Scientist: The target is an acylphosphatase from Acidobacteriota, or possibly one domain of it: MHVSRRYVISGRVQGVGFRYFTQDAAVREDVCGWVRNMADGRVEVEAEGETEAVQRFEIRVRCGPPGARVDGVETTDRGVGVVSDPTPAPRRRNTGFAIR

The starting design is an 82-residue minibinder: ERNLSPEERLRFESAMYYFFKYQVRKLPEGAQKAIEREYRELRRRLGKKVSLRERRREYKRLLRRYFEESGIEFDDNDEDFL

Predicted structure:
């Protein structure tokens, strides 16, 4: 099953390699989406993929890289992959997760 | 230029490592193995004896060399480099 979620992460999460860590985690778990620094010091993430992959990705993000301190994670479900299109999606590595 | 605590140094090295992995993924797959090997050797050689400024310079020099050899532009103005 395909899910999409958005996260807003607070703590010491900018200037510690968090965006690069998050992109690395997405590549490892085969998750698509993006990550960006917010002007208020938080990090915003959008992730989509297979339910179990997004769950494993989320666990990694809640830990953060060694230099980070994650104080909170606000999670918003964006729903499942809306339309069940019969078109097979090719599996691609290293694509679809951007640093903004 | 002040001395950094071991914790601050760890944070810098961690951030640099993930930045390095991100940049390497832009290179041709064959070049990725070579630069990763050189990165490990460079990190070992630098050890804990050199400043963070020198470490950053050496890692960027390594990246720039591989990007130039691959014909890919290396943009080192990334705001999150620190």

Where do they meet?

Colleague: The binder's first helix lies against a target helix and nearby loops. Binder Y18 sits among target Y20, F21, D24 and P65, while binder K21 and R25 form salt bridges with target D24. In the binder's tail, D78 and D80 pair with target R19. These structures and all effects on binding are computed, with no experimental test behind them.

Scientist: What does the binder edit R25G do?

Colleague: Predicted binding is weaker, so R25 stays. This first-helix arginine hydrogen-bonds to target Q23 and rests against D24 and V27, besides forming its salt bridge. With glycine, the binder cannot be placed reliably. Losing the side chain probably costs those contacts, and glycine may also loosen the helix.

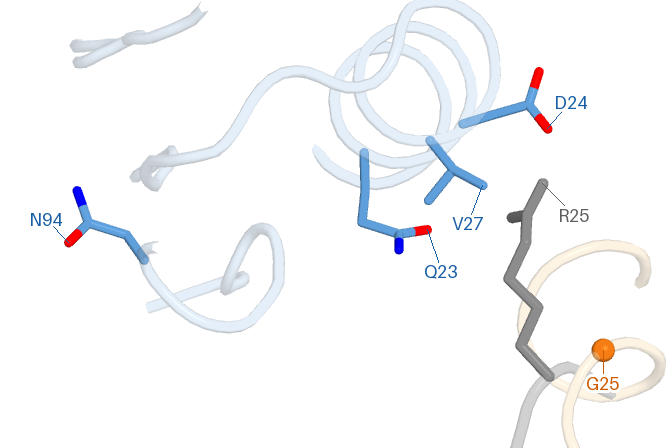
R25G beside target Q23, D24 and V27, with the old side chain gray, the new residue orange and the target's residues blue. Only one of the repeated predictions is pictured each time, with dashes for its possible hydrogen bonds; the description keeps to bonds found in a majority of the models.

Scientist: What about R11W, R25D and L82V together?

Colleague: They rank far worse and are dropped. Binder R11 lies against target G67, and L82 in the tail grazes target G15 and V16, but the variant has no dependable binding position to compare. Aspartate at 25 would face target D24 with a like charge, a plausible penalty, though I can't separate the three effects.

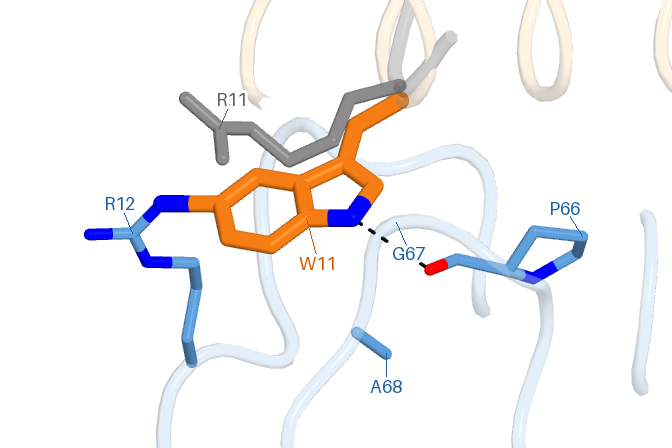
R11W near target R12, P66 and G67.

Scientist: How do L4Y, V24A and F67H fare?

Colleague: They are expected to help, and all three enter the working design. They sit in the binder's opening loop, first helix and third helix, respectively, and none keeps a contact with the target before or after. Binder R25 even stops packing against target D24, so the contacts don't explain the gain.

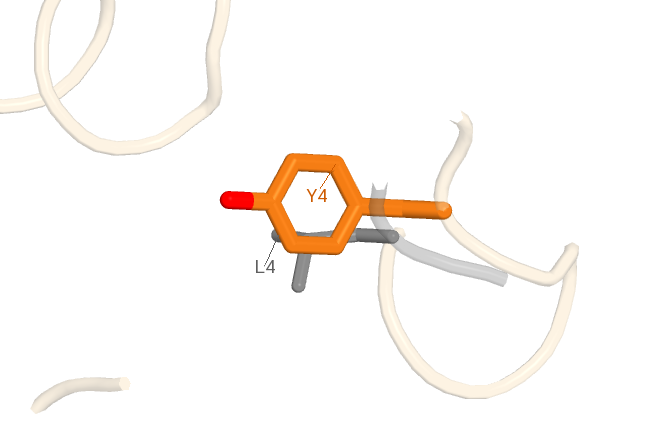
L4Y, with no target residue close enough to be drawn.

Scientist: And F81D, in the tail?

Colleague: The modelled interaction gets stronger, so D81 is carried forward. Phenylalanine only brushes target G15. Aspartate forms a salt bridge with target R19 and rests against Y20, while its backbone hydrogen-bonds to the backbone of target V16 and G17. An acid beside that arginine plausibly helps seat the tail. Other contacts shift too: binder E7 pairs with target R12 and binder D80 gains a backbone bond to target G15, while binder R25 packs against target D24 again but loses its bond to Q23.

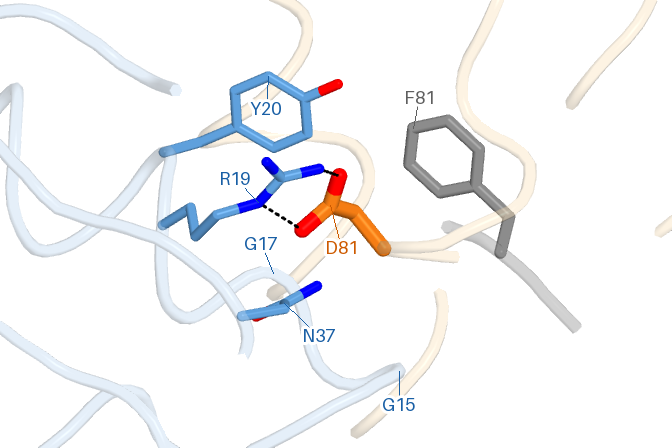
F81D near target G15, G17, R19 and Y20, with the old binder laid onto the new pose.

Scientist: What happens with Q32E?

Colleague: Predicted binding is essentially unchanged, and the working design keeps Q32. Neither residue at this second-helix position engages the target steadily, which may be why the added charge matters little.

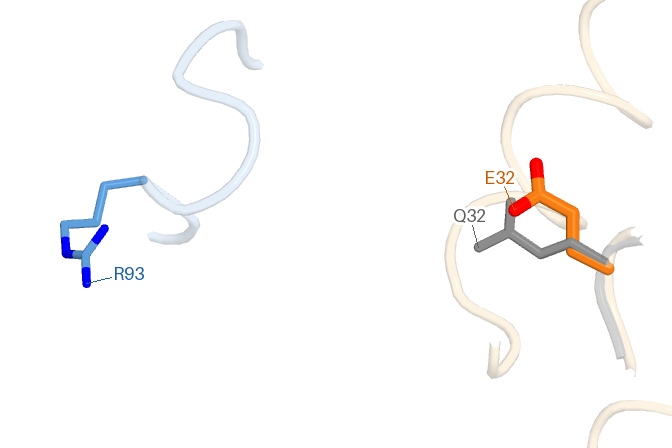
Q32E with target R93.

Scientist: Suppose the step is E29R, G47R and E68R.

Colleague: That is expected to hurt, so none is kept. These positions, in the binder's second helix, a loop and the third helix, make no lasting target contact in either form. Binder D80 does lose its backbone bond to target G15. Added positive charge may suit this arginine-rich site poorly, but no direct contact shows that.

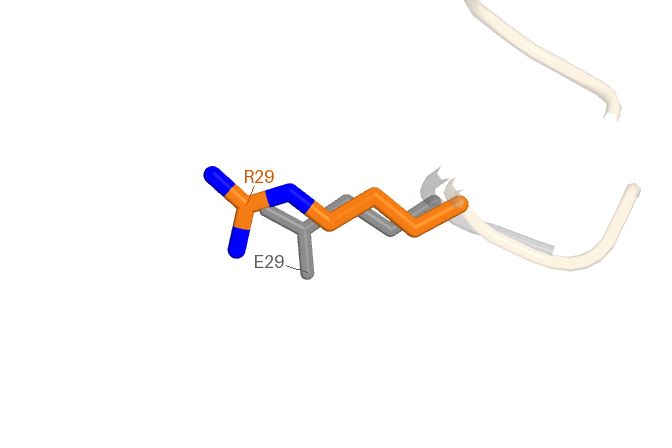
E29R, with no target residue near enough to show.

Scientist: What about R11Y, S14T and Y22H, all in the first helix?

Colleague: Predicted binding is far weaker, and the working design stands. Binder R11 lies against target V16 and G67, binder S14 against target P66, and binder Y22 against target Y20, Q23 and I99. The variant's placement is too uncertain to read. Threonine adds a branch and histidine offers a smaller, more polar ring, so the fit could suffer in several places.

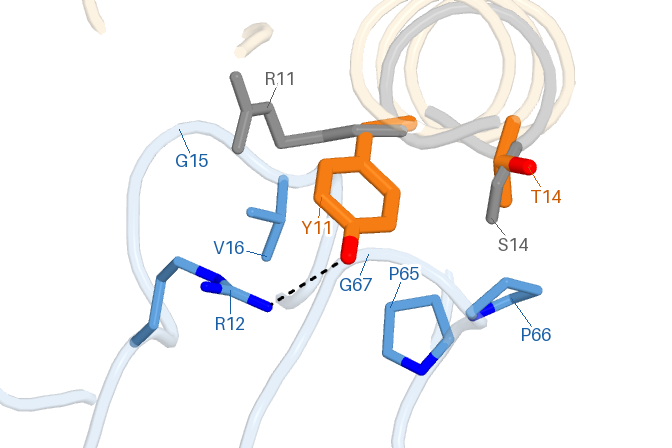
R11Y and S14T near target R12, V16, P66 and G67.

Scientist: And K21V?

Colleague: It ranks about the same, and K21 remains. Valine in this first-helix position only skims target D24, giving up lysine's salt bridge, and binder D80 loses its bond to target G15. But the edit also removes a positive charge near target R28, so the effects may cancel.

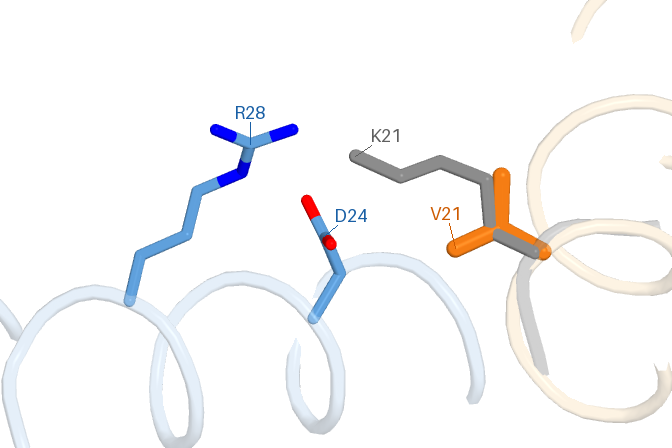
K21V beside target D24 and R28.

Scientist: What do F19W, R56I and N77I do?

Colleague: Predicted binding is stronger, and all three join the working design. In the first helix, tryptophan lies against target Y20 as phenylalanine does, but offers a larger ring system. Binder position 56, in the third helix, has no steady contact either way, and 77 in the tail gives up a faint touch on target Y20.

The tail's hydrogen bonds also rearrange. Binder L82 gains backbone bonds with target G15 and V16, which binder D80 and D81 give up, and D81 adds a backbone hydrogen bond with target R19. Binder E7 loses its salt bridge to target R12. Aromatic packing or a better-seated tail could account for the gain, but no single edit can take the credit.

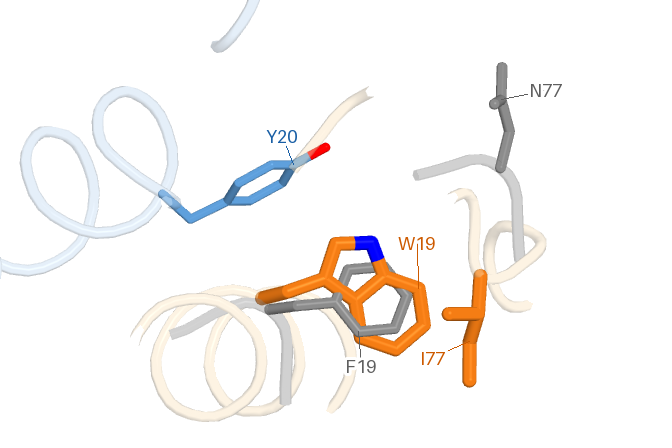
F19W and N77I with target Y20.

Scientist: How about P6A, I56K and D81F?

Colleague: The modelled interaction gets weaker, so they are set aside. Binder positions 6 and 56, both helical, remain without steady target contacts. Phenylalanine at 81 leans on target Y20 but loses both the salt bridge and the hydrogen bond with R19. That looks the likeliest cost, though the other edits may contribute.

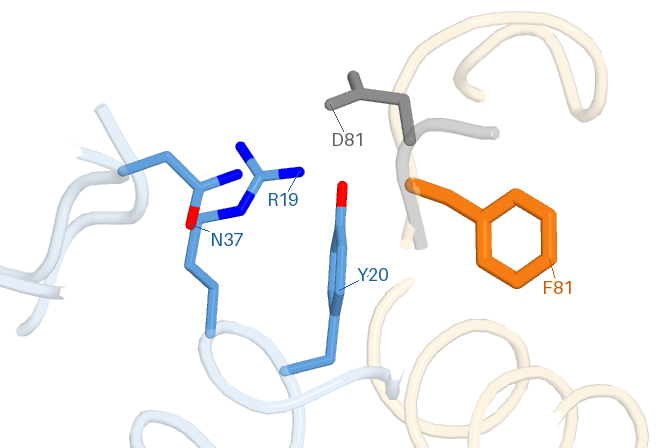
D81F near target R19, Y20 and N37.

Scientist: What does E7L do alone?

Colleague: It ranks far worse, so E7 stays. In the working design this glutamate, early in the first helix, has no persistent target contact, and leucine makes none either. The contacts leave the drop unexplained. Longer-range attraction to target R12, its earlier partner, is one possibility.

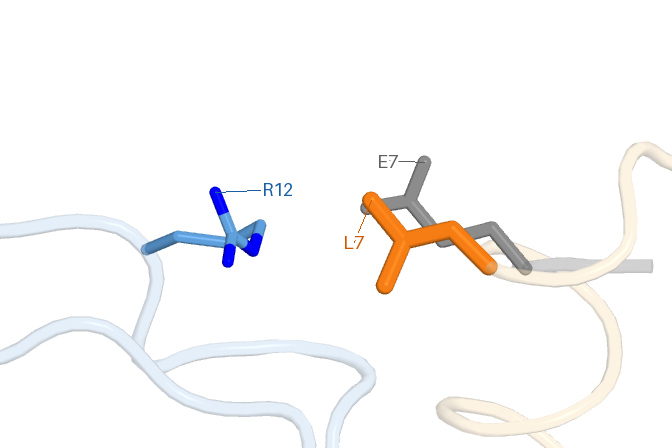
E7L near target R12.

Scientist: And R11Y with D81N and L82M?

Colleague: They are expected to hurt and aren't carried forward. Binder Y11 rests on target P66 and G67 and removes a like charge near R12. However, binder N81 keeps only the hydrogen bond with target R19, having no charge for a salt bridge. Binder L82 bonds to the backbone of target G15, V16 and G17, whereas M82 holds only G17. Binder Y18 also loses touch with target P65. These losses may outweigh any benefit at 11.

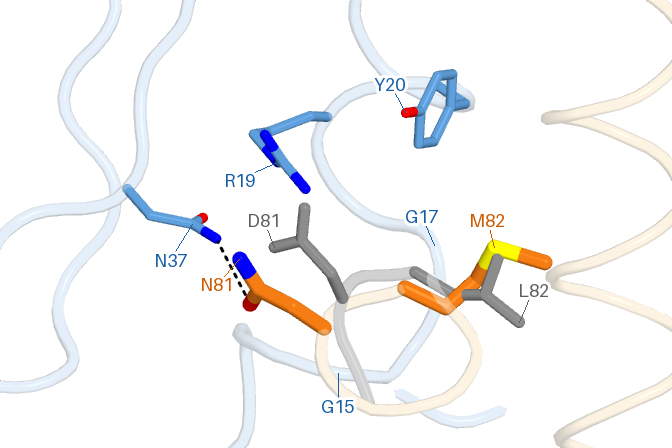
L82M and D81N near target G15, G17, R19 and Y20.

Scientist: What comes of L10R, W19Y and D81F?

Colleague: Predicted binding is much weaker, and the working design is unchanged. Binder position 10, in the first helix, has no regular partner either way, and tyrosine at 19 still meets target Y20. Binder F81 again trades the bonds with target R19 for packing against Y20, and binder L82 loses its bonds to target G15 and V16. A new hydrogen bond from binder D75 to target Y20 apparently can't compensate. I suspect the tail, though this step doesn't isolate it.

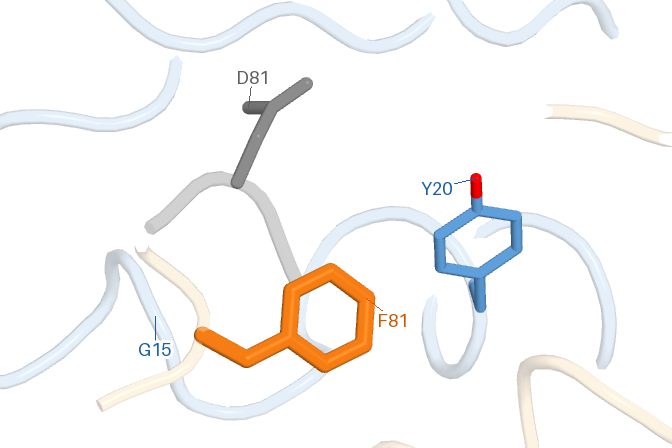
D81F near target G15 and Y20, with the old binder laid onto the new pose.

Scientist: What about Y18K?

Colleague: The modelled interaction gets far weaker, so Y18 is retained. From the first helix, its ring nestles among target Y20, F21, D24 and P65. With lysine, no trustworthy arrangement of the complex emerges. A flexible, charged chain is probably a poor substitute for a flat ring against this largely nonpolar patch.

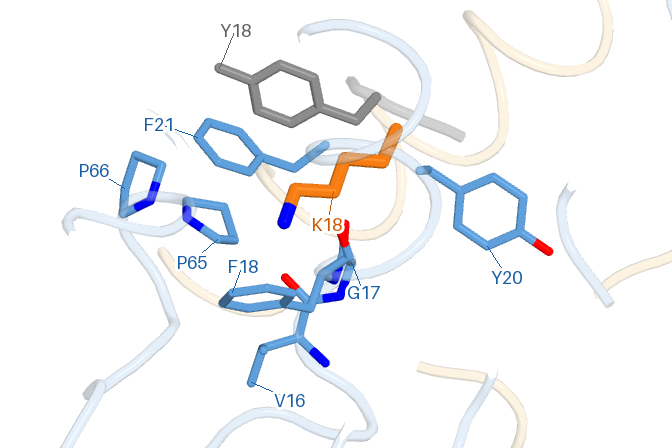
Y18K near target Y20, F21 and P65, with the variant laid onto the earlier design's pose.

Scientist: And L82F, at the binder's tip?

Colleague: It ranks worse, and leucine stays. The backbone bonds to target G15, V16 and G17 give way to a glancing contact with G15, and binder D81 loses its hydrogen bond with target R19. Side chains can affect backbone bonding, and here the bulkier ring may keep the tail from settling against the loop.

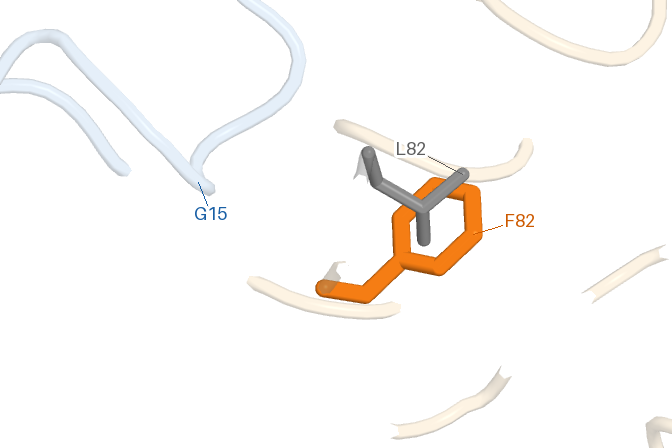
L82F beside target G15, with the old binder laid onto the new pose.

Scientist: How does a step with S14T, Y18W and Y22I turn out?

Colleague: It is expected to hurt a great deal and is dropped. The original first-helix residues cover a stretch of target that includes P66, F21, Y20 and I99, while the variant's position is unresolved. Tryptophan may be too large, and the beta-branched threonine and isoleucine may fit the helix poorly, but their separate effects are unknown.

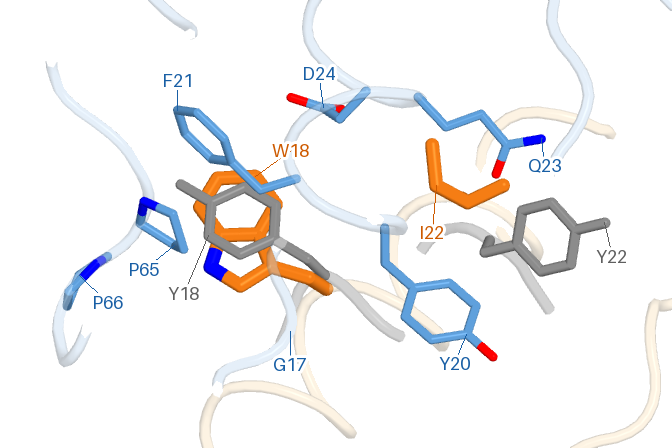
Y18W and Y22I near target Y20, F21, Q23, D24 and P65.

Scientist: What about E7G, L27R and L82F?

Colleague: They rank far worse, so none is adopted. Binder position 7 still lacks a steady contact, and arginine at loop position 27 loses leucine's light touch on target R93. Binder F82 brings the same hydrogen-bond losses as it does alone. The drop is larger this time, suggesting that E7G, L27R or both add a cost.

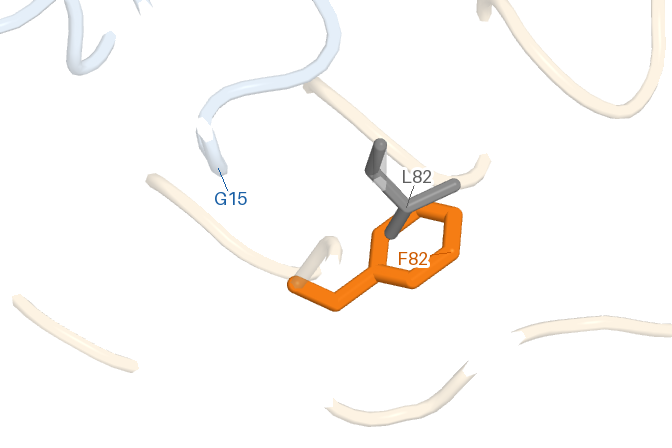
L82F and target G15, with the old binder superimposed on the new pose.

Scientist: And Y18L?

Colleague: Predicted binding is far weaker, and tyrosine stays. With leucine in place of the ring that meets target Y20, F21, D24 and P65, the binder has no convincing placement. Since both leucine and lysine fare badly, hydrophobic character alone seems insufficient, and tyrosine's shape and reach probably matter.

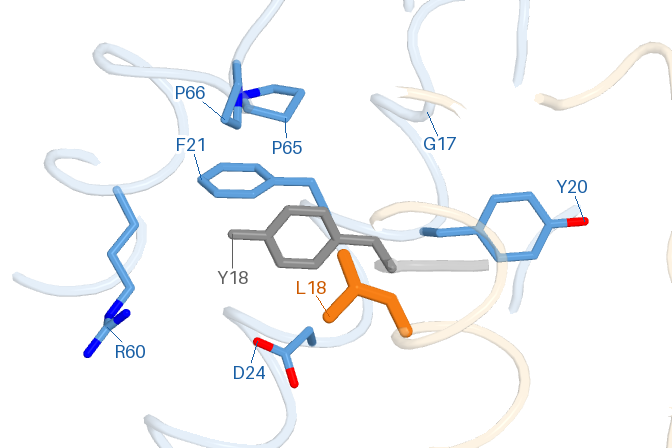
Y18L near target Y20, F21, D24 and P65.

Scientist: Which design comes out best overall?

Colleague: The one carrying L4Y, F19W, V24A, R56I, F67H, N77I and F81D. It ranks far better than the start, and its interface is predicted with confidence. Its sequence is: ERNYSPEERLRFESAMYYWFKYQARKLPEGAQKAIEREYRELRRRLGKKVSLRERIREYKRLLRRYHEESGIEFDDIDEDDL

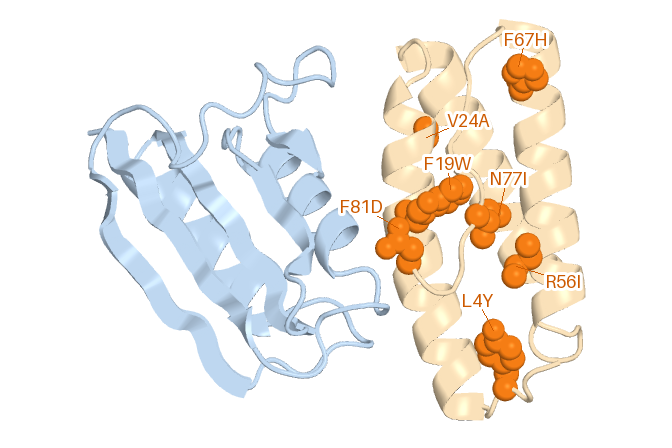
The whole final complex, with the target pale blue, the binder pale orange and the side chains that differ from the start as orange spheres.

Scientist: So what does this target want from a binder?

Colleague: The predictions favor a helix that presents aromatic rings around target Y20. Binder Y18 has the clearest support, while W19 and Y22 are judged only through combined edits, as is the small S14 against target P66. They also favor arginine at binder 25, reaching target Q23, D24 and V27, whereas binder 21 tolerates valine. In the tail, they favor an acid at 81 to meet target R19, and leucine at 82 with its backbone bonded to target G15, V16 and G17.

They argue against replacing binder Y18 or R25, removing the charge at 81, or putting phenylalanine at 82. They also suggest keeping binder E7, despite its lack of a steady contact, and being wary of adding several positive charges to a binder facing this arginine-rich site.